# Nanobody variants against chemotaxis protein CheX

The surface that this nanobody covered on the bacterial chemotaxis protein CheX consisted mostly of β-strands, with adjoining loops and a small part of a helix. It offered exposed backbone for hydrogen bonding and a nonpolar patch of methionines and valines. In the starting design, CDR2 and the neighbouring framework ran along one strand, and CDR3 along another.

CheX sequence: MDYRKFIIDGTREIFETMLMAEVSPGQQKDVQPEEFERDLTSMVGMAGACRGMLAIHCPKPIALAITGALLGIELDDVCEDVFDAMGEMANMIAGNVKAVLCNKGLDVSLSIPSVVSGPDFQVDSLVEGSRTVVAFDTQGGEFLVELRLEETAVAA

Starting nanobody: EVQLVESGGGLVQPGGSLRLSCAASGFTVSEYTIAWFRQAPGKEREGVSGILLETNVRYYADSVKGRFTISSDNAKNTVYLQMNSLRPEDTAVYYCARADPYHVDFGGRSPYNYWGKGTLVTVSS

Computed backbone of the complex, before any changes:
Amino acid sequence: MDYRKFIIDGTREIFETMLMAEVSPGQQKDVQPEEFERDLTSMVGMAGACRGMLAIHCPKPIALAITGALLGIELDDVCEDVFDAMGEMANMIAGNVKAVLCNKGLDVSLSIPSVVSGPDFQVDSLVEGSRTVVAFDTQGGEFLVELRLEETAVAA
Amino acid sequence: EVQLVESGGGLVQPGGSLRLSCAASGFTVSEYTIAWFRQAPGKEREGVSGILLETNVRYYADSVKGRFTISSDNAKNTVYLQMNSLRPEDTAVYYCARADPYHVDFGGRSPYNYWGKGTLVTVSS
Repeated sequence: MDYRKFIIDGTREIFETMLMAEVSPGQQKDVQPEEFERDLTSMVGMAGACRGMLAIHCPKPIALAITGALLGIELDDVCEDVFDAMGEMANMIAGNVKAVLCNKGLDVSLSIPSVVSGPDFQVDSLVEGSRTVVAFDTQGGEFLVELRLEETAVAA
Repeated sequence: EVQLVESGGGLVQPGGSLRLSCAASGFTVSEYTIAWFRQAPGKEREGVSGILLETNVRYYADSVKGRFTISSDNAKNTVYLQMNSLRPEDTAVYYCARADPYHVDFGGRSPYNYWGKGTLVTVSS
């Protein structure tokens, strides 16, 4: 299954409806999240018919812009509102992926979102299935959405 | 009652290895972020590594990536920290902590709700 289209469509819809903004997929298709410069990673886990993880790898200026658009405020620095907003973005994108999976008969549940911040950490995925990474262009630079999924052997 | 009990600390020579254990009770480790922090004398507590199985990810401070591995055994409700290629600067009291999975800040400001008592690791010739 090609999840790239679902991530692009879902992320664009969220930006249009919740942020009143447009984003476009970038031209670079083989971006390595481990080497991408970011200040935050927000994540939602998936369990059930699939085992998975959805992550947003985001530089600070873009995280501030997303948060400001969601809350209708201007922000100077990372704060709890930024962590809350970035977690909610991951939750909404993961929810769109969940909806696609459910329509194909693959029932999954989502975890509470997590946000990891700081320039001095690295994130390792435990999911060994397919990896889909989409870079999105904004006025402030790029952010990544990463999806890792593997189907589980679940008896009906 | 939520409890976290660390074990496995000790004295080891530089280049050596230790395995720390964090035995949890009163909750299921796979539902929360479990993280290791450390505090050297006179220093602020800092994050070392974390695991959240619900998001299927592990986290490592840059200073320990490639040397330390976090893992879990869900049947034993236990999280492990395998520490290889130990250096004198790894000397610290190591704490296991549980947080809500919403936010982890490896700068040590994460709102961790439950902490173990710690286990001392000394790396010295």

All structures and outcomes here were predicted, with no experimental measurements behind them. Residues are numbered sequentially along each chain rather than by an antibody scheme. Each variant changed the nanobody and was compared with the template, meaning the best design at that point.

## V57H

V57 in CDR2 rested against CheX M43, M53 and V123. For V57H, predicted binding showed a loss relative to the template. The variant could not be placed reliably on the target, possibly because a polar ring suited this nonpolar patch poorly.

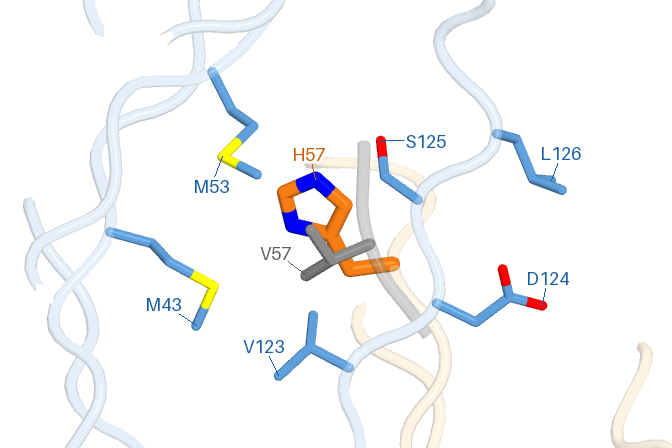
V57H, with the old side chain in gray, the new one in orange and CheX residues, including M43, M53 and V123, in blue. Here and below, any dashes link polar atoms that lie close in one sampled model; a bond that most other predictions lack is treated as absent in the text.

## V57I

V57I added one carbon to the valine touching CheX M43, M53 and V123. Once it was in the sequence, predicted affinity was lower. No dependable binding geometry emerged. Since isoleucine is also nonpolar, the site probably selected for size as well as chemistry.

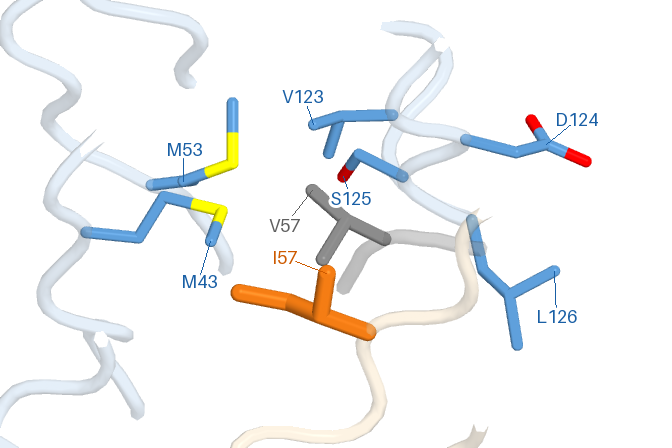
V57I beside CheX M43, M53 and V123.

## R58H/V104S

R58 touched CheX L126 and held D124 through a salt bridge and a backbone hydrogen bond, while V104 in CDR3 paired with the backbone of CheX V115 and S117. Per the model, R58H/V104S probably impaired recognition severely. The complex was uncertain, and either change might have disturbed strand pairing.

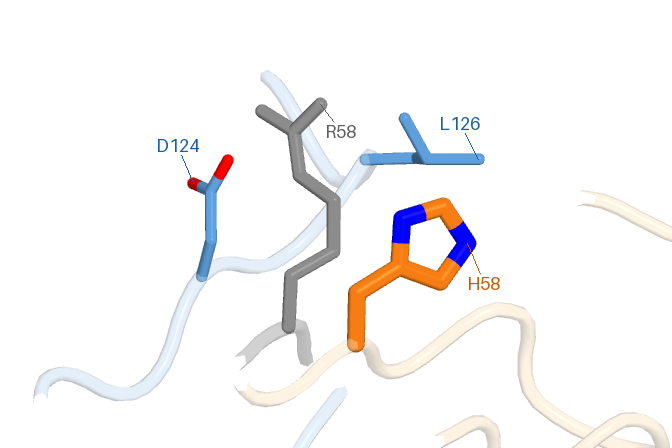
R58H beside CheX D124 and L126.

## L53A/D105T

L53 in CDR2 grazed CheX L126, and D105 in CDR3 only just reached CheX S117. The L53A/D105T variant was predicted to perform worse than the template. It had no reliable placement, and such faint original contacts did not explain the loss.

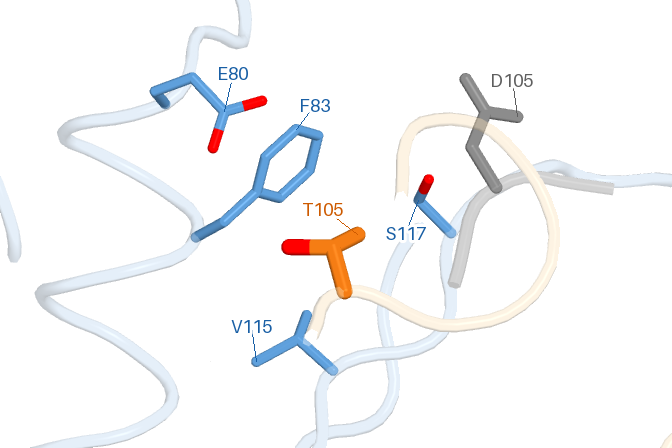
D105T near CheX F83, V115 and S117, with the variant overlaid on the template's pose.

## T55R

T55 in CDR2 lay against CheX M43 and G45. The T55R variant was expected to bind less avidly than the template. Its contacts could not be assigned with confidence, but a long, charged side chain plausibly fitted badly so close to the strand surface.

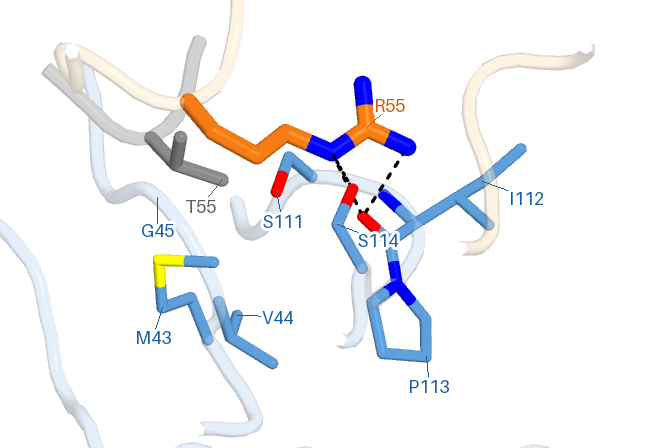
T55R near CheX M43, G45 and S111.

## N56R/Y59R

In CDR2, N56 hydrogen-bonded to CheX R51, G52 and L126, and Y59 covered CheX M43, V116 and V123. Modelled binding of N56R/Y59R showed a large loss. No trustworthy complex formed. One arginine may have been repelled by CheX R51 and the other may have put charge on the nonpolar patch, but their effects were not separated.

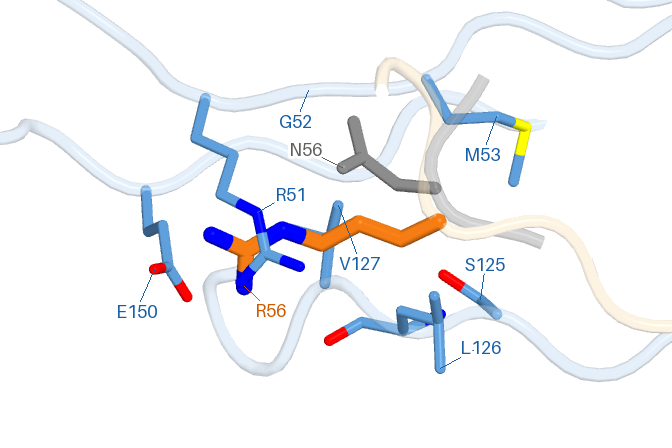
N56R near CheX R51, G52 and V127, with the variant overlaid on the template's pose.

## T55V/Y59R

T55 and Y59 both touched CheX M43, with the tyrosine also reaching CheX V116 and V123. With T55V/Y59R in place, computed affinity was far lower. The binding mode was unresolved. Both variants containing Y59R had fared very badly, which cast suspicion on that change without isolating it.

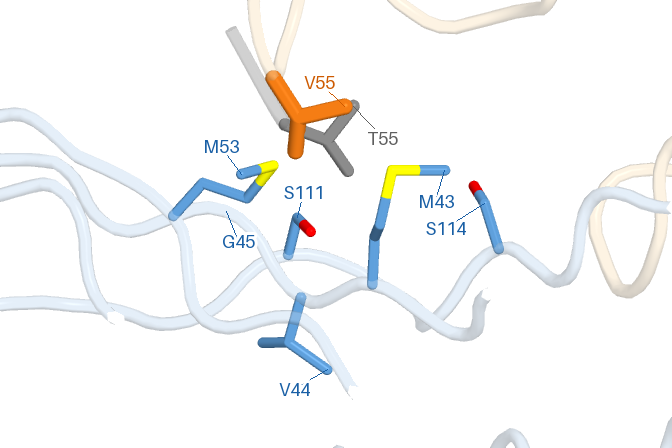
T55V near CheX M43, V44 and G45.

## I51M

I51 in CDR2 made no lasting contact with CheX. According to the model, I51M probably impaired recognition. The variant found no convincing position on the target. Contacts did not explain this, although the isoleucine may have supported the shape of the loop.

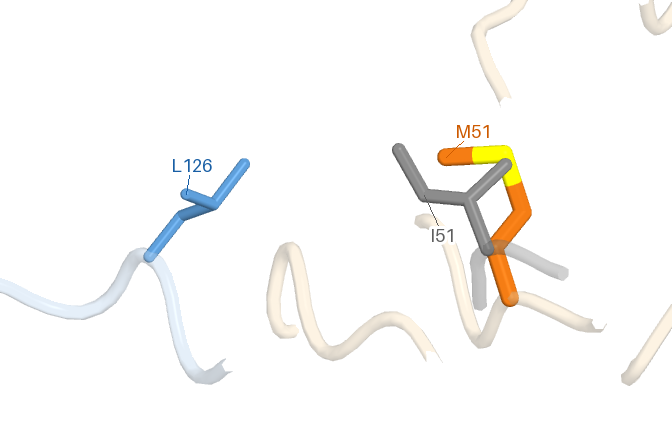
I51M shown with CheX L126.

## R58A

R58A removed the side chain that touched CheX L126 and formed a salt bridge with D124. In the prediction, this variant performed better than the template and replaced it. A58 kept the backbone bond to CheX D124, and nanobody Y60 now leaned on that aspartate. Backbone pairing apparently mattered more than the charge pair, and a small side chain may have let the strands settle together.

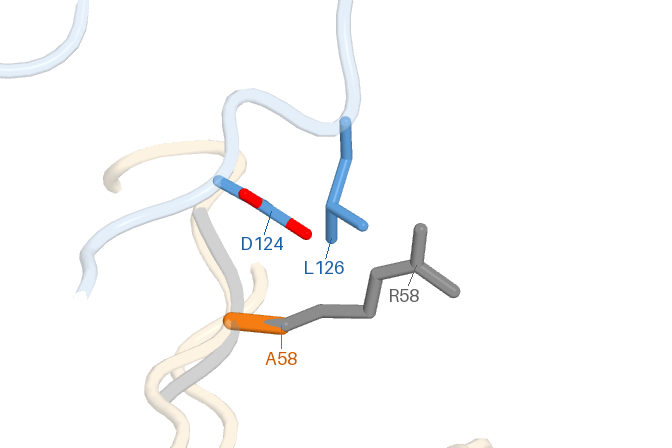
R58A beside CheX D124 and L126.

## Y102W

In the new template, Y102 in CDR3 touched CheX I112 and paired with the backbone of V115. The Y102W variant was expected to bind about as well as the template, and was not kept. The backbone bond survived, but the I112 contact disappeared, as did a bond from nanobody H103 to CheX E80. The backbone may have been the main contribution here.

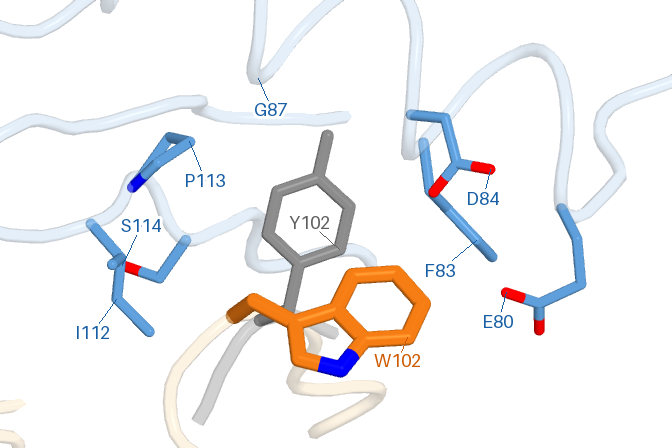
Y102W near CheX F83, D84 and I112.

## E54D

E54 in CDR2 only brushed CheX G45 and S111. For E54D, predicted binding was at parity with the template, which stayed unchanged. Aspartate made the same marginal contacts, suggesting that the length of this acidic side chain mattered little.

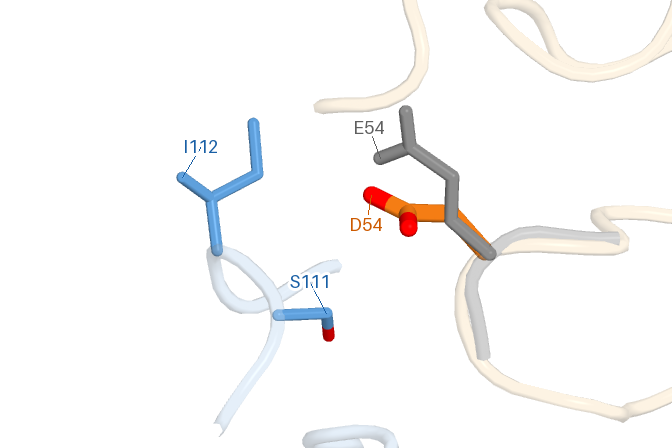
E54D near CheX S111 and I112.

## N56D

N56 hydrogen-bonded to the backbone of CheX G52 and L126 and touched V127. Once N56D was introduced, predicted affinity was lower. D56 gained a salt bridge with CheX R51 but lost the G52 bond. Asparagine's amide can donate a hydrogen bond whereas a carboxylate cannot, and the new charge pair apparently did not compensate.

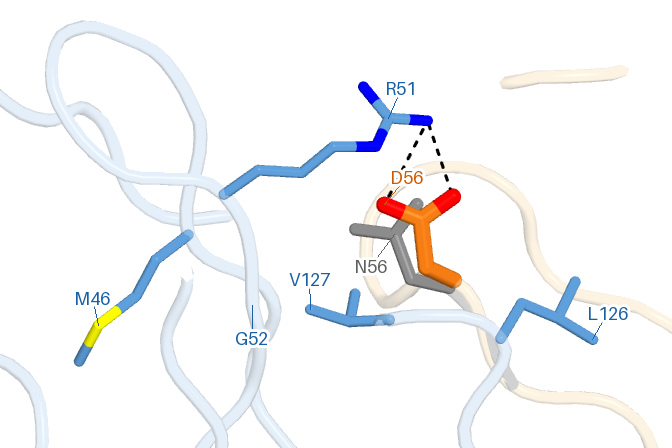
N56D among CheX R51, G52, L126 and V127.

## A58F

A58 met CheX only through its backbone bond with D124. Per the model, A58F probably impaired recognition greatly. No reliable arrangement of the two proteins remained. A bulky ring may have obstructed strand pairing, consistent with alanine's advantage over arginine.

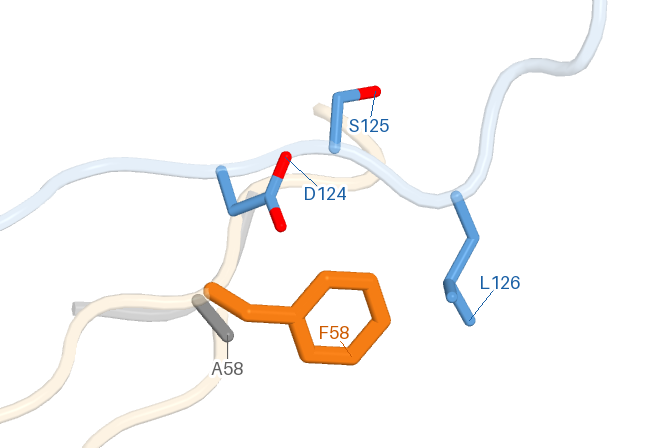
A58F beside CheX D124, S125 and L126.

## T55V/F106L

T55 sat against CheX G45, while F106 in CDR3 touched CheX F121 and paired with the backbone of S117. The T55V/F106L variant was modelled to perform better than the template, and both changes were carried forward. V55 contacted CheX M43, V44 and G45, while nanobody Y59 lost its M43 contact. L106 kept the interactions of F106. Replacing a hydroxyl with a methyl may have suited the nonpolar patch, but neither change was tested alone.

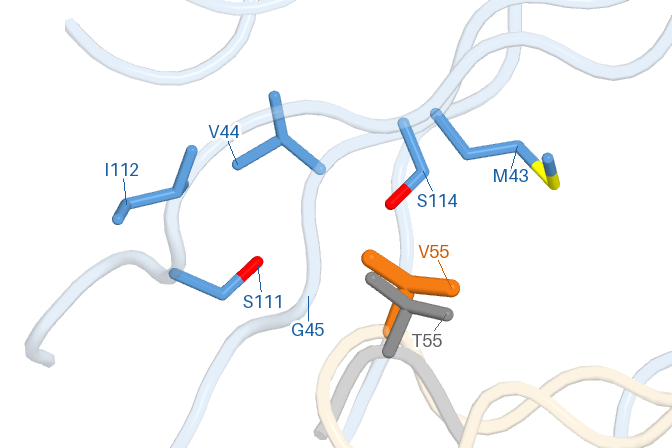
T55V beside CheX M43, V44, G45 and S114.

## L53W

L53 made only glancing contact with CheX L126. The L53W variant was predicted to bind far more avidly, and became the template. W53 lay against CheX L126, which nanobody I51 no longer touched. Nanobody L52, V55 and D62 gained contacts with CheX V116, S114 and F121, respectively. The broad indole probably covered the leucine better and helped seat the rest of CDR2.

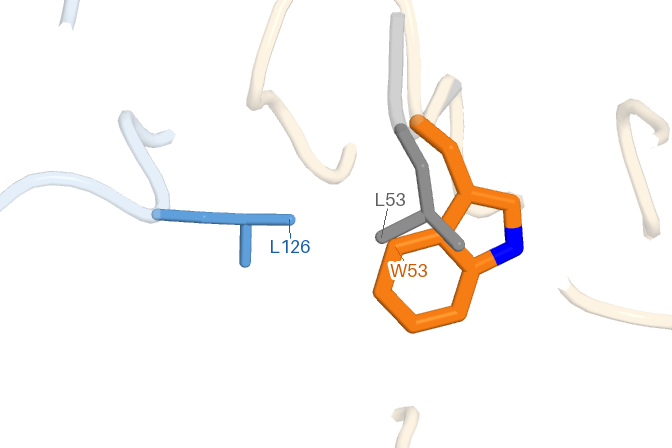
L53W beside CheX L126.

## G107Y

G107 in CDR3 had no persistent contact with the target. Computed binding of G107Y showed a loss relative to the template. The tyrosine reached CheX G118 and P119, but among other shifts, nanobody L52, Y59 and H103 lost their respective interactions with CheX V116, V123 and S117. Replacing the flexible glycine may have reshaped the loop at the expense of the wider interface.

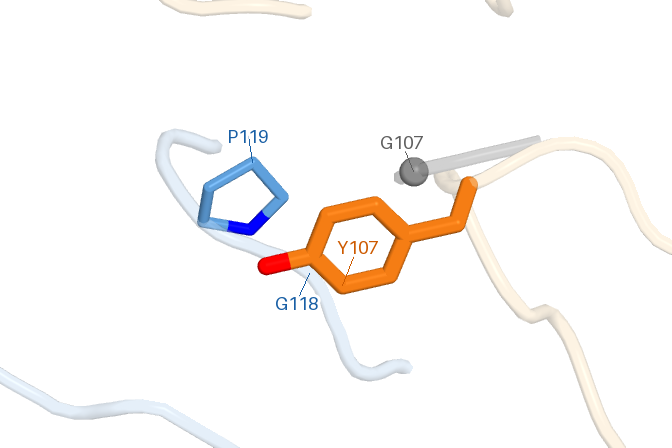
G107Y beside CheX G118 and P119.

## D105N/G107Y

D105 hydrogen-bonded to CheX S117 in this template, while G107 had no steady partner. With D105N/G107Y in the sequence, expected affinity was far lower. Y107 again met CheX G118 and P119, but N105 only skimmed CheX F83 and S117, and the losses elsewhere included the backbone bond from nanobody Y102 to CheX V115. Since the drop exceeded that of G107Y alone, D105N probably added a cost by giving up the S117 bond.

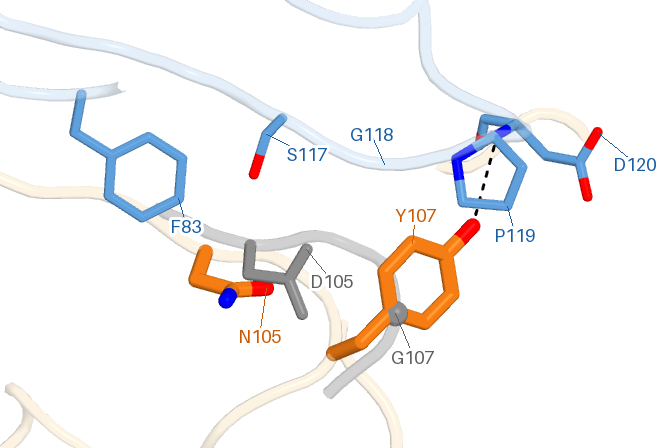
D105N/G107Y near CheX F83, S117, G118 and P119.

## H103Y

H103 in CDR3 contacted CheX F83 and V115 and hydrogen-bonded to S117. In the model, H103Y probably impaired recognition. Tyrosine kept the nonpolar contacts but lost the hydrogen bond, and nanobody L52, Y59 and P101 also lost interactions. Histidine's compact ring seemed better able to combine packing with polar bonding.

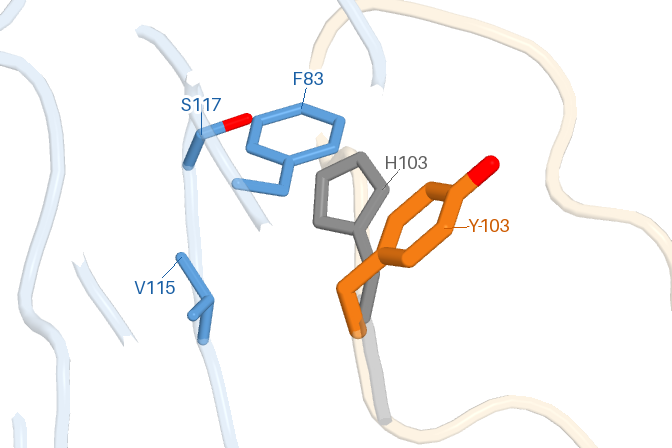
H103Y among CheX F83, V115 and S117.

## L53W/T55V/R58A/F106L

The best design overall carried L53W/T55V/R58A/F106L. It was predicted to bind far better than the starting nanobody, and its interface was modelled with confidence.

Final nanobody: EVQLVESGGGLVQPGGSLRLSCAASGFTVSEYTIAWFRQAPGKEREGVSGILWEVNVAYYADSVKGRFTISSDNAKNTVYLQMNSLRPEDTAVYYCARADPYHVDLGGRSPYNYWGKGTLVTVSS

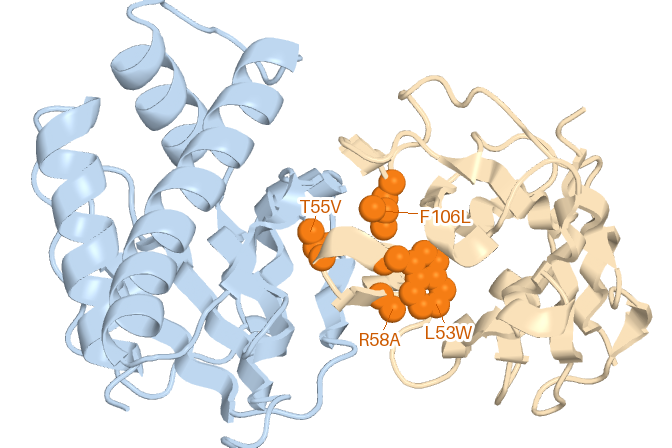
The final complex, with CheX in pale blue, the nanobody in pale orange and side chains that differ from the start as orange spheres.

## What the predictions favored

The predictions favored a binder that paired its backbone with two stretches of CheX. Nanobody N56, A58, Y60 and D62 followed the target from L126 to D120, while Y102, V104 and L106 paired with CheX V115 and S117.

In CDR2, the preferred side chains were a large aromatic at 53 over CheX L126, a hydrogen-bond-donating amide at 56, valine at 57 on the methionine patch and a small residue at 58. Valine at 55 and leucine at 106 were favored as a pair, and tyrosine remained at 59 over CheX V116 and V123. In CDR3, H103 and D105 supplied hydrogen bonds to CheX S117, and glycine was preferred to tyrosine at 107. Conservative changes at 54 and 102 made little difference.

The predictions argued against extra bulk at nanobody positions 57 and 58, methionine at 51, and arginine at 55 and probably 59. They also disfavored gaining a salt bridge or a peripheral contact at the cost of existing hydrogen bonds.